User: A phenylalanine sits on a target loop, with more aromatic side chains on the loops nearby. The target is a DUF192 domain-containing protein from Candidatus Woesearchaeota, and the design is a 93-residue minibinder.

Target: MAYMDTVMIKNASKGIVISEAARLCTSRASKIRGLMFSQPKDLVFAFKEEQPISLHMLFVFFPIDVVFLNSEMRVTGLRKGAMPFASLIRGHGKYVLELRAGTIARTKVGVGDGVEIRVSANAYPEHI

Starting binder: DEFEEFFAGLQDAGPPASPEWIEALREYARDESNDPELRRLAGDLADASEAILEYLEANGLTFETAPEELTEEQQDDLADIFGEHVPEEFLLN

Predicted complex (target, then binder):
């Protein structure tokens, strides 16, 4: 697999890091792949524009927290503890954070909070 | 939510992608009293699940251990199979 973009995610409104290393999924294929048949990890889905978004948990073997962000990087919706296989999560936004369950509570994420997403200092290249 | 209730109920039929779970999806799709859009999705998911199961069997994998054992190429193959069957508005809206 080609080296995938990794991002750091921060609750800018509250100064708490949400994820040190999440995988950025911009292509349709990467979003379909998502967490299907995967070990636990954090993901960011990025869309070209704000839109309605539906997420399934089919073939995801662990619970997750979900956060929707608009084009201004503000939280528009969230779901704590989406259950494996049986959940359908709906929201509206330009970005989706798929996070290990419990992350929302730990990082105090709430609707209206600002979120910062930055390209990590590369987990793999030269200086790592 | 009607989809959440439906999929939660399917858990009683068997593990996801099992023959029993797939048949439950097909029974849902055949039942004309169910919402037409959900019936179509249920049929599409049954088709996707059968193709995924066939792929796993052909590669000597089990549904339960696949997350630990799949190569990245195999994960891409499974994502392609799923995407060929499932309506785009369901995943990428």
């Amino acid at each position: 697999m080609a080296y995938m973009d990794t991002v750091m995610i921060k609750n800018a409104s509250k100064g708490i890091v949400i994820s040190e290393a999440a995988r950025l999924c911009t292509s349709r294929a990467s979003k379909i792949r998502g967490l299907m048949f995967s070990q636990p990890k954090d993901l960011v889905f990025a869309f070209k524009e704000e839109q309605p978004i539906s997420l399934h948990m089919l073939f995801v073997f662990f619970p997750i927290d979900v956060v929707f962000l608009n084009s201004e990087m503000r939280v528009t919706g969230l779901r704590k503890g989406a259950m494996p296989f049986a959940s359908l999560i709906r929201g509206h936004g330009k970005y989706v954070l798929e996070l290990r369950a419990g992350t929302i509570a730990r990082t105090k994420v709430g609707v209206g909070d600002g979120v910062e997403i930055r390209v990590s200092a590369n987990a793999y290249p030269e200086h790592i | 939510d009607e989809f959440e209730e439906f999929f939660a109920g399917l858990q009683d039929a068997g593990p996801p992608a099992s023959p029993e779970w797939i048949e439950a999806l097909r029974e849902y799709a055949r039942d004309e009293s169910n919402d037409p859009e959900l019936r179509r999705l249920a049929g599409d998911l049954a088709d996707a699940s059968e193709a995924i199961l066939e792929y796993l069997e052909a590669n000597g994998l089990t549904f339960e251990t696949a997350p630990e054992e799949l190569t990245e190429e195999q994960q891409d193959d499974l994502a392609d199979i799923f995407g060929e069957h499932v309506p785009e508005e369901f995943l990428l809206n």

Reply: That is target Phe37, accompanied by Phe59, Phe61 and Phe85. Every structure and binding outcome here is a computer prediction, not a measurement.

User: The first candidate makes the binder swaps Ala8Glu and Phe63Tyr. Ala8 grazes target Ala86, and Phe63 touches all four phenylalanines. Is the pair worth keeping?

Reply: Yes, predicted binding improves, making this the current lead. Neither new residue holds a steady contact, but binder Leu10, Pro16 and Glu68 now reach target Ala86, Phe59 and Gln39, respectively. The benefit may be indirect, and neither swap can claim it alone.

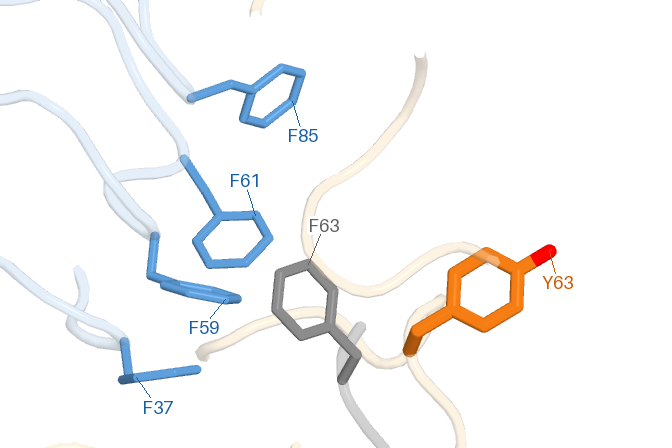
Phe63Tyr beside target Phe37, Phe59, Phe61 and Phe85, with the old side chain gray, the new orange and the target blue. These views use one predicted model apiece and draw its polar contacts as dashes; the discussion ignores those that don't recur across predictions.

User: Ile52 lies against target Phe37 and Phe59, and Asn93 against target Ser54. Briefly, Ile52Met with Asn93Gln?

Reply: Little predicted effect, so the lead stands. Met52 keeps both partners, while Gln93 settles against target Gly34, Leu35, Met36, His56 and Val60. Packing lost elsewhere, on target Ala86 and Leu58, may offset that.

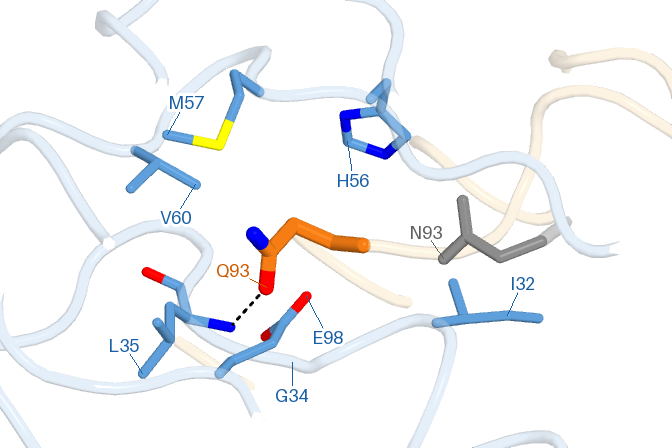
Asn93Gln near target Gly34, Leu35, His56 and Val60, with the old binder overlaid on the new pose.

User: What would you expect from Ile52Met alone?

Reply: Probably weaker binding. Methionine meets the same two rings, but binder Leu10 and Trp21 lose target Ala86 and Leu58. Branched isoleucine may seat the binder better, and Gln93 apparently compensates in the previous candidate.

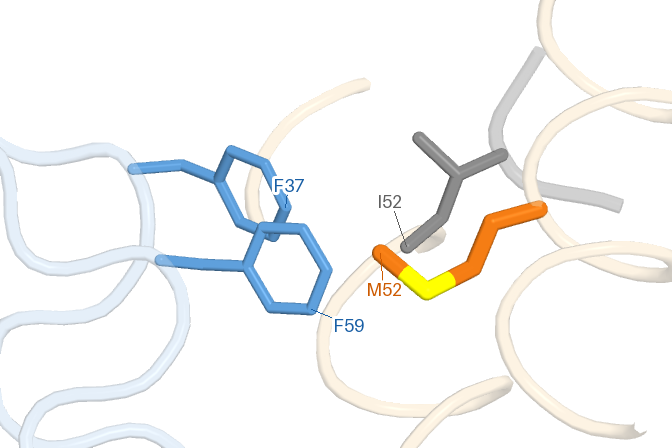
Ile52Met beside target Phe37 and Phe59.

User: Phe3 only brushes target Leu88 and Arg90. Is Phe3Tyr with Ile52Met worth adopting?

Reply: No, predicted binding declines. Both positions keep their contacts, while others with target Ala86, Ser38 and Gln39 drop away. Tyrosine does not appear to rescue Met52.

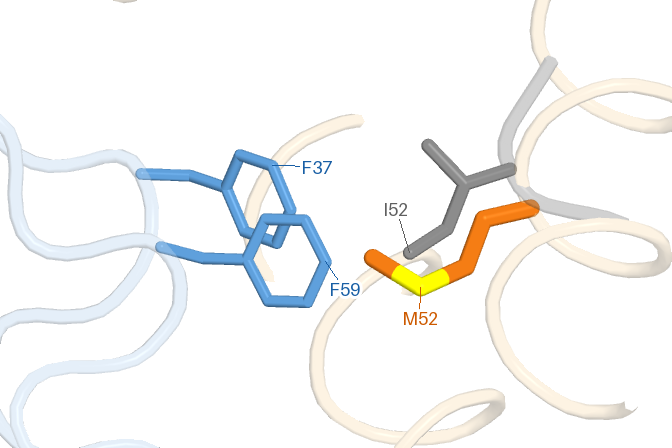
Ile52Met with target Phe37 and Phe59.

User: Ala17 touches target Phe59, while Gln75 rests on target Phe37 and hydrogen-bonds to its backbone. What do Ala17Met and Gln75Lys do to binding?

Reply: They are predicted to impair it. Those contacts persist, but Lys75 brings a positive charge close to target Arg33. Repulsion is plausible, though Met17 may share the blame.

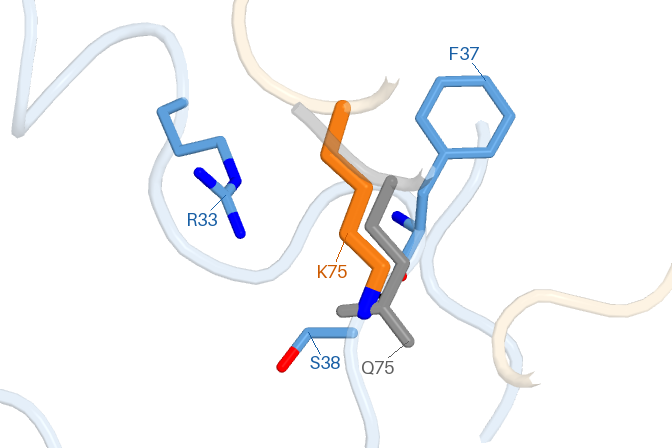
Gln75Lys near target Arg33, Phe37 and Ser38.

User: Phe7, in the first helix, contacts target Leu58, Ala86 and Leu88; Pro16 contacts target Phe59 and Phe85. What should I expect from Phe7Leu with Pro16Ile?

Reply: Expect much weaker binding. Ile16 adds target Phe61, but Leu7 merely skims target Phe85 and Ala86. Losing the aromatic ring's reach, proline's rigidity or both could be responsible.

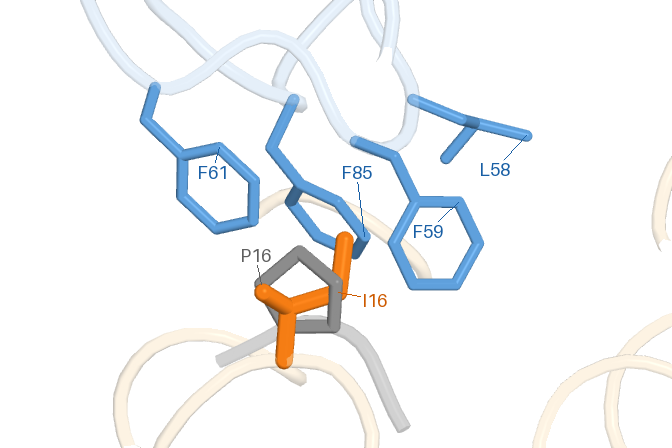
Pro16Ile among target Leu58, Phe59, Phe61 and Phe85.

User: Would Phe3Leu with Ile52Ala be worth keeping, given Phe3's light contact and Ile52's place against two target rings?

Reply: No, computed binding falls sharply. Leu3 sits more firmly on target Leu88 and Arg90, but Ala52 has no lasting contact. Alanine is probably too short to reach target Phe37 and Phe59.

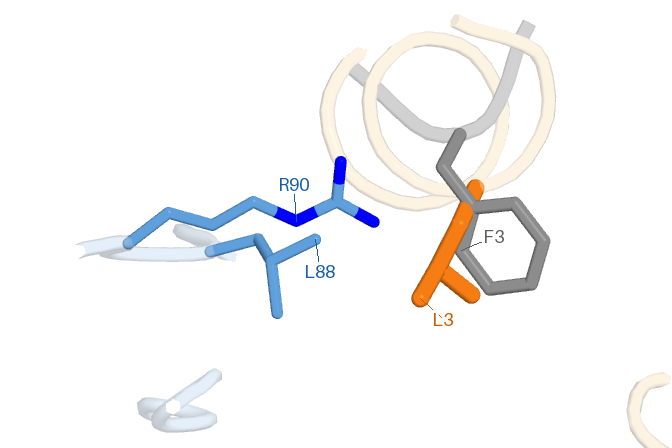
Phe3Leu beside target Leu88 and Arg90.

User: Gln11 touches target Met83 and hydrogen-bonds to Ser87 and the backbones of Pro84 and Ala86. Asn93 still meets target Ser54. In short, Gln11Leu with Asn93Leu?

Reply: Predicted binding suffers greatly. Leu11 rests on target Phe85 and Ala86, and Leu93 bonds to target Ser54 through its backbone. Leucine's side chain cannot replace Gln11's hydrogen bonds, which may account for part of the loss.

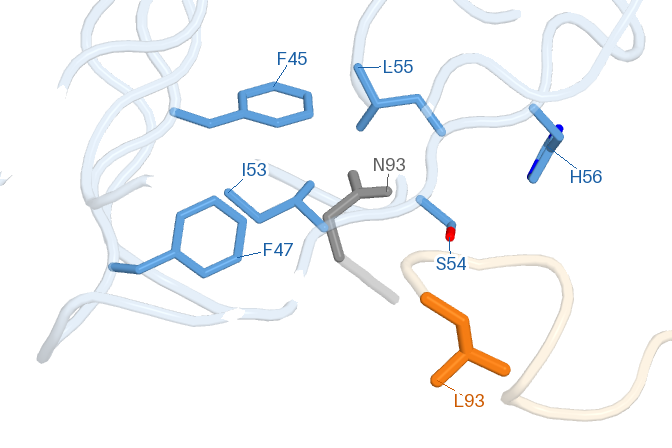
Asn93Leu near target Phe47, Ser54 and His56.

User: What would you expect from Phe3Tyr with Asn93Gln, changing the residues beside target Leu88 and Ser54?

Reply: Stronger binding is expected, and both swaps join the current lead. Tyr3 still makes only glancing contact. Gln93 nestles against target Gly34, Leu35, Met36, His56 and Val60, with hydrogen bonds to the backbones of target Lys31 and Leu35. Its extra reach seems the likelier cause, since it also helps alongside Met52.

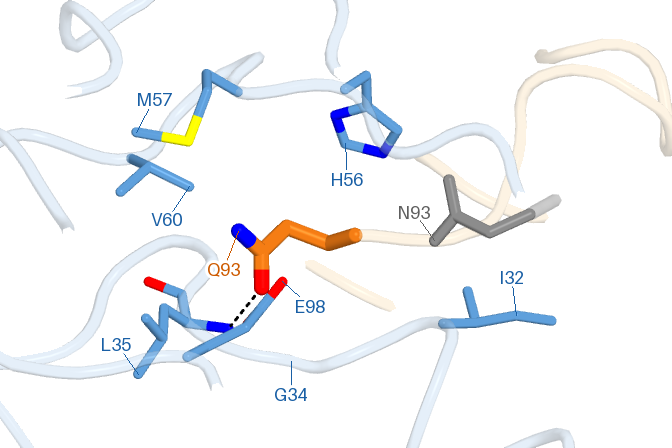
Asn93Gln among target Gly34, Leu35, His56 and Val60, with the old binder superimposed on the new pose.

User: Pro67 lies on target Phe37, Ser38 and Phe61, and Glu88 forms a salt bridge with target Arg28. Are Pro67Asp and Glu88Asp worth adopting?

Reply: No, modelled binding drops steeply. Of those three partners Asp67 retains only Phe61, adding a backbone hydrogen bond to target Gln39, and the shorter Asp88 loses the salt bridge. Either swap could be costly.

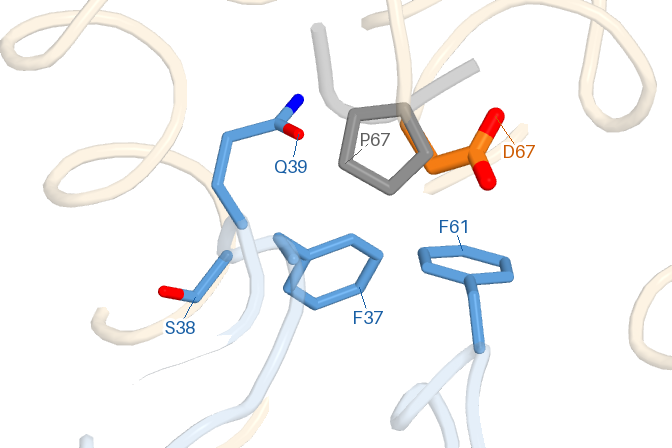
Pro67Asp beside target Phe37, Ser38, Gln39 and Phe61.

User: Phe7 spans target Leu58, Ala86 and Leu88, and Gln75 holds target Phe37. Briefly, Phe7Gly with Gln75His?

Reply: Far weaker predicted binding. Gly7 hardly reaches the target, while His75 keeps Phe37 and adds a hydrogen bond to target Arg33. The missing phenyl ring is a suspect, but this pair cannot separate the effects.

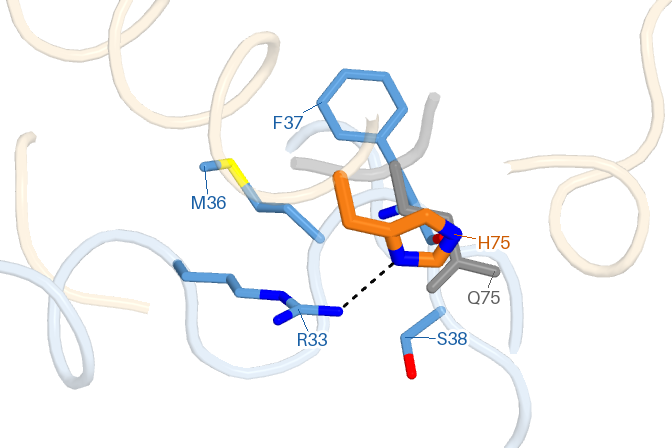
Gln75His near target Arg33, Met36, Phe37 and Ser38.

User: And what should Gln75His do alone?

Reply: Expect much weaker binding here too. His75 makes the same contacts, and binder Phe7 loses target Ala86. The contacts do not explain so large a drop.

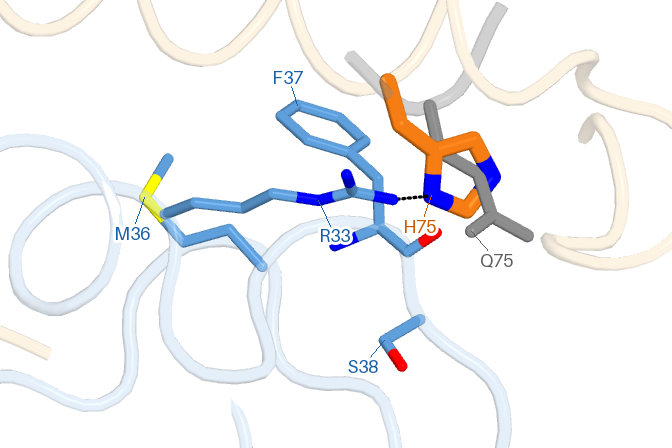
Gln75His beside target Arg33 and Phe37.

User: Pro15, in a binder loop, has no stable target contact. Is Pro15Arg worth keeping?

Reply: Yes, predicted binding improves, and it enters the current lead. Arg15 lies against target Phe61 and Phe85, and binder Pro16 also gains Phe61. Arginine's long chain and flat, positive tip suit aromatic rings, which may explain the gain.

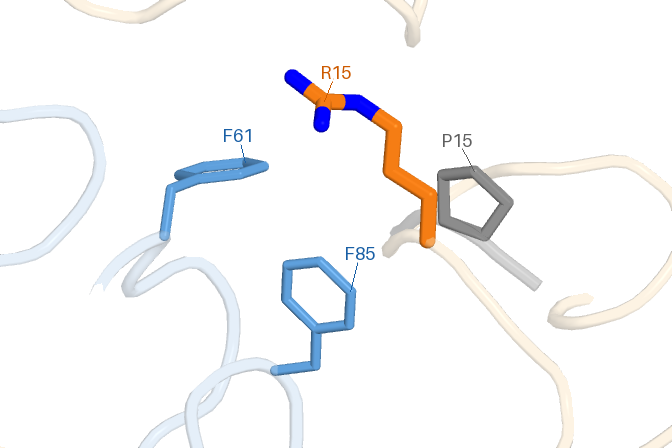
Pro15Arg beside target Phe61 and Phe85.

User: Back to Phe7, on target Leu58, Ala86 and Leu88. How does Phe7Leu alone affect binding?

Reply: It impairs it in the prediction. Leu7 keeps Ala86 and Leu88 but misses Leu58, and binder Gln11 loses its bond to target Pro84. Leucine is probably too small here.

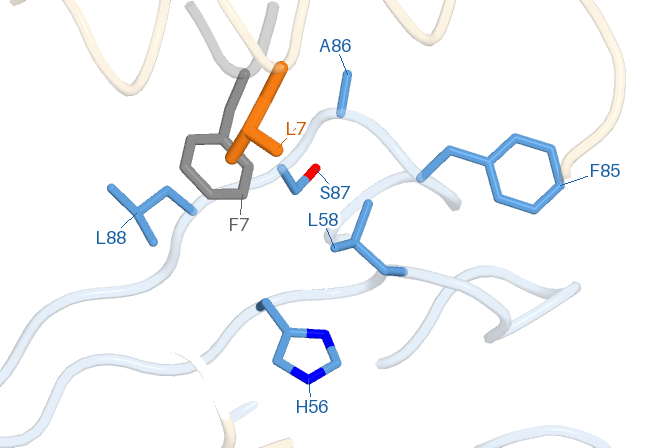
Phe7Leu near target Leu58, Ala86 and Leu88.

User: Ala17 meets target Phe59, and Pro67 meets target Phe37, Ser38 and Phe61. What would you expect from Ala17Trp with Pro67Asp?

Reply: Expect far weaker binding. Trp17 reaches target Phe37, Phe59 and Phe61, but Asp67 keeps only Phe61, which binder Arg15 and Pro16 both lose. Both Asp67 candidates fare badly, suggesting that a carboxylate suits this patch poorly, though neither isolates it.

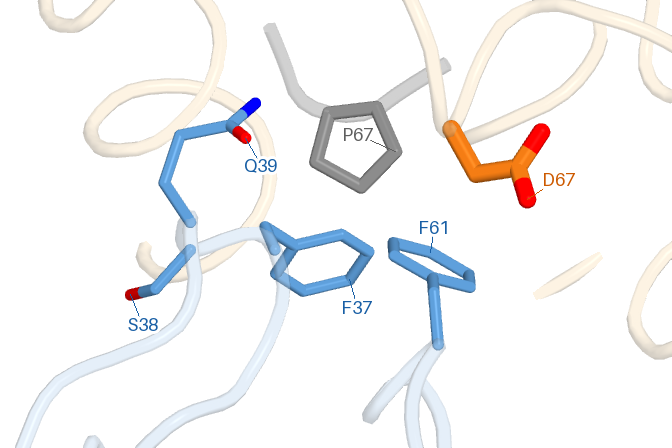
Pro67Asp near target Phe37, Ser38 and Phe61.

User: Asp76 forms a salt bridge with target Arg33, which Ala79 also touches. Are Asp76Glu and Ala79Ile worth adopting?

Reply: Not especially; predicted binding barely changes, and the lead stays. Both contacts survive, although binder Gln75 loses a hydrogen bond to that arginine. The larger side chains seem to do the same jobs.

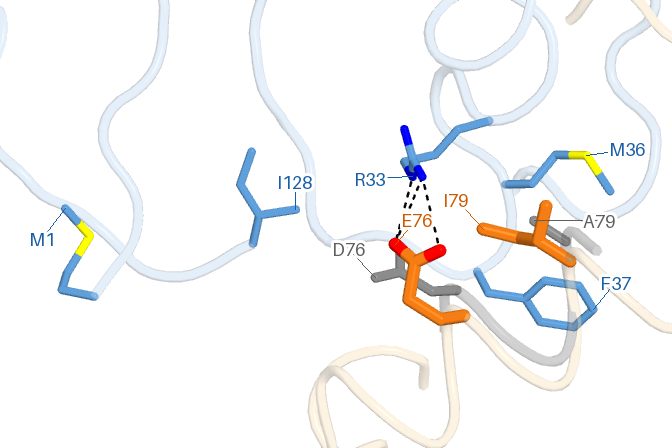
Asp76Glu and Ala79Ile near target Arg33, Met36 and Phe37.

User: Tyr3 brushes target Leu88 and Arg90, and Ile52 still meets target Phe37 and Phe59. In brief, Tyr3Arg with Ile52Met?

Reply: Computed binding weakens. Met52 keeps both rings, while Arg3 leans on target Leu88 near the like charge of Arg90. Repulsion may contribute, but Met52 is already unfavorable alone.

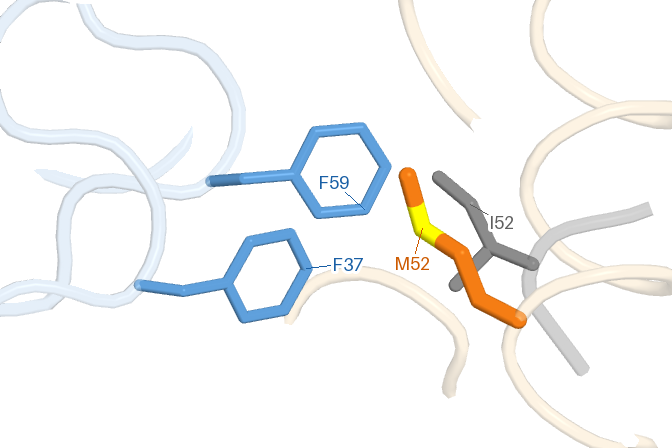
Ile52Met next to target Phe37 and Phe59.

User: Leu78 rests on target Phe37, and Phe7 on target Leu58, Ala86 and Leu88. What should I expect from Phe7Trp with Leu78Arg?

Reply: Much weaker binding is predicted. Trp7 trades target Ala86 for His56, Arg78 stays on Phe37, and binder Asp1 loses its salt bridge to target Arg90. The bulkier ring may displace the first helix, though Arg78 could also hurt.

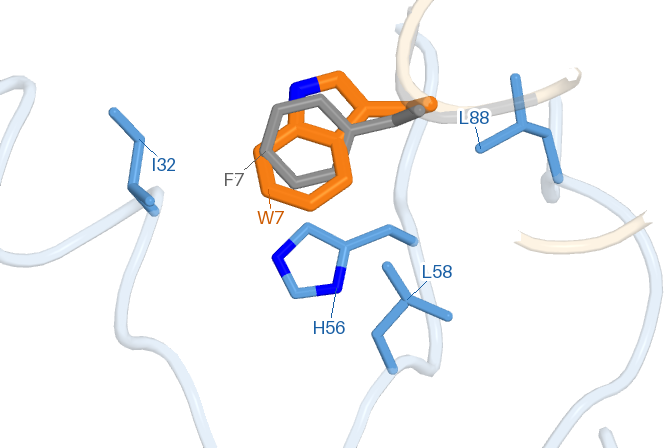
Phe7Trp near target His56, Leu58 and Leu88, with the old binder overlaid on the new pose.

User: Which design comes out best overall?

Reply: The one carrying Phe3Tyr, Ala8Glu, Pro15Arg, Phe63Tyr and Asn93Gln. Its predicted binding is far better than the starting binder's, and its interface is modelled with confidence.

Final binder: DEYEEFFEGLQDAGRPASPEWIEALREYARDESNDPELRRLAGDLADASEAILEYLEANGLTYETAPEELTEEQQDDLADIFGEHVPEEFLLQ

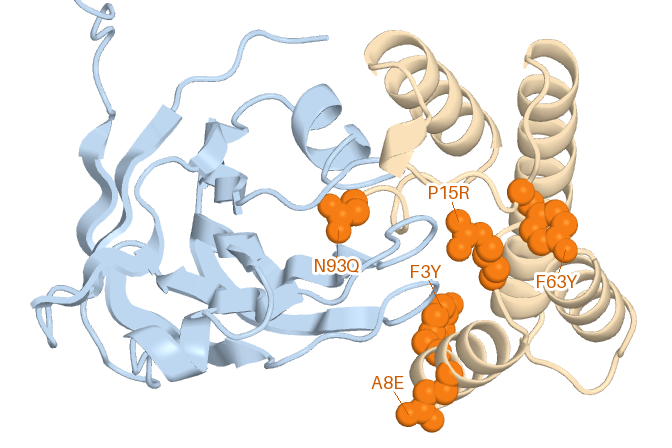
The final complex, with the target pale blue, the binder pale orange and the changed side chains as orange spheres.

User: What does this target want from a binder?

Reply: The predictions favor covering target Phe37, Phe59, Phe61 and Phe85 with nonpolar side chains, namely binder Pro16, Ile52, Pro67 and Leu78, with Arg15 alongside. Binder Phe7, Trp21 and Phe82 supply aromatic packing around target Leu58. Glutamines at binder positions 11, 75 and 93 hydrogen-bond to the target's backbone, while acidic residues at 1, 76 and 88 pair with target Arg90, Arg33 and Arg28.

Single swaps argue against leucine at binder position 7, methionine at 52 and histidine at 75. Less certainly, paired swaps argue against alanine at 52, leucine at 11, aspartate at 67 and positive charges beside the target's arginines. Extra contacts alone do not ensure better predicted binding, so judge each swap by what it disturbs as well as what it adds.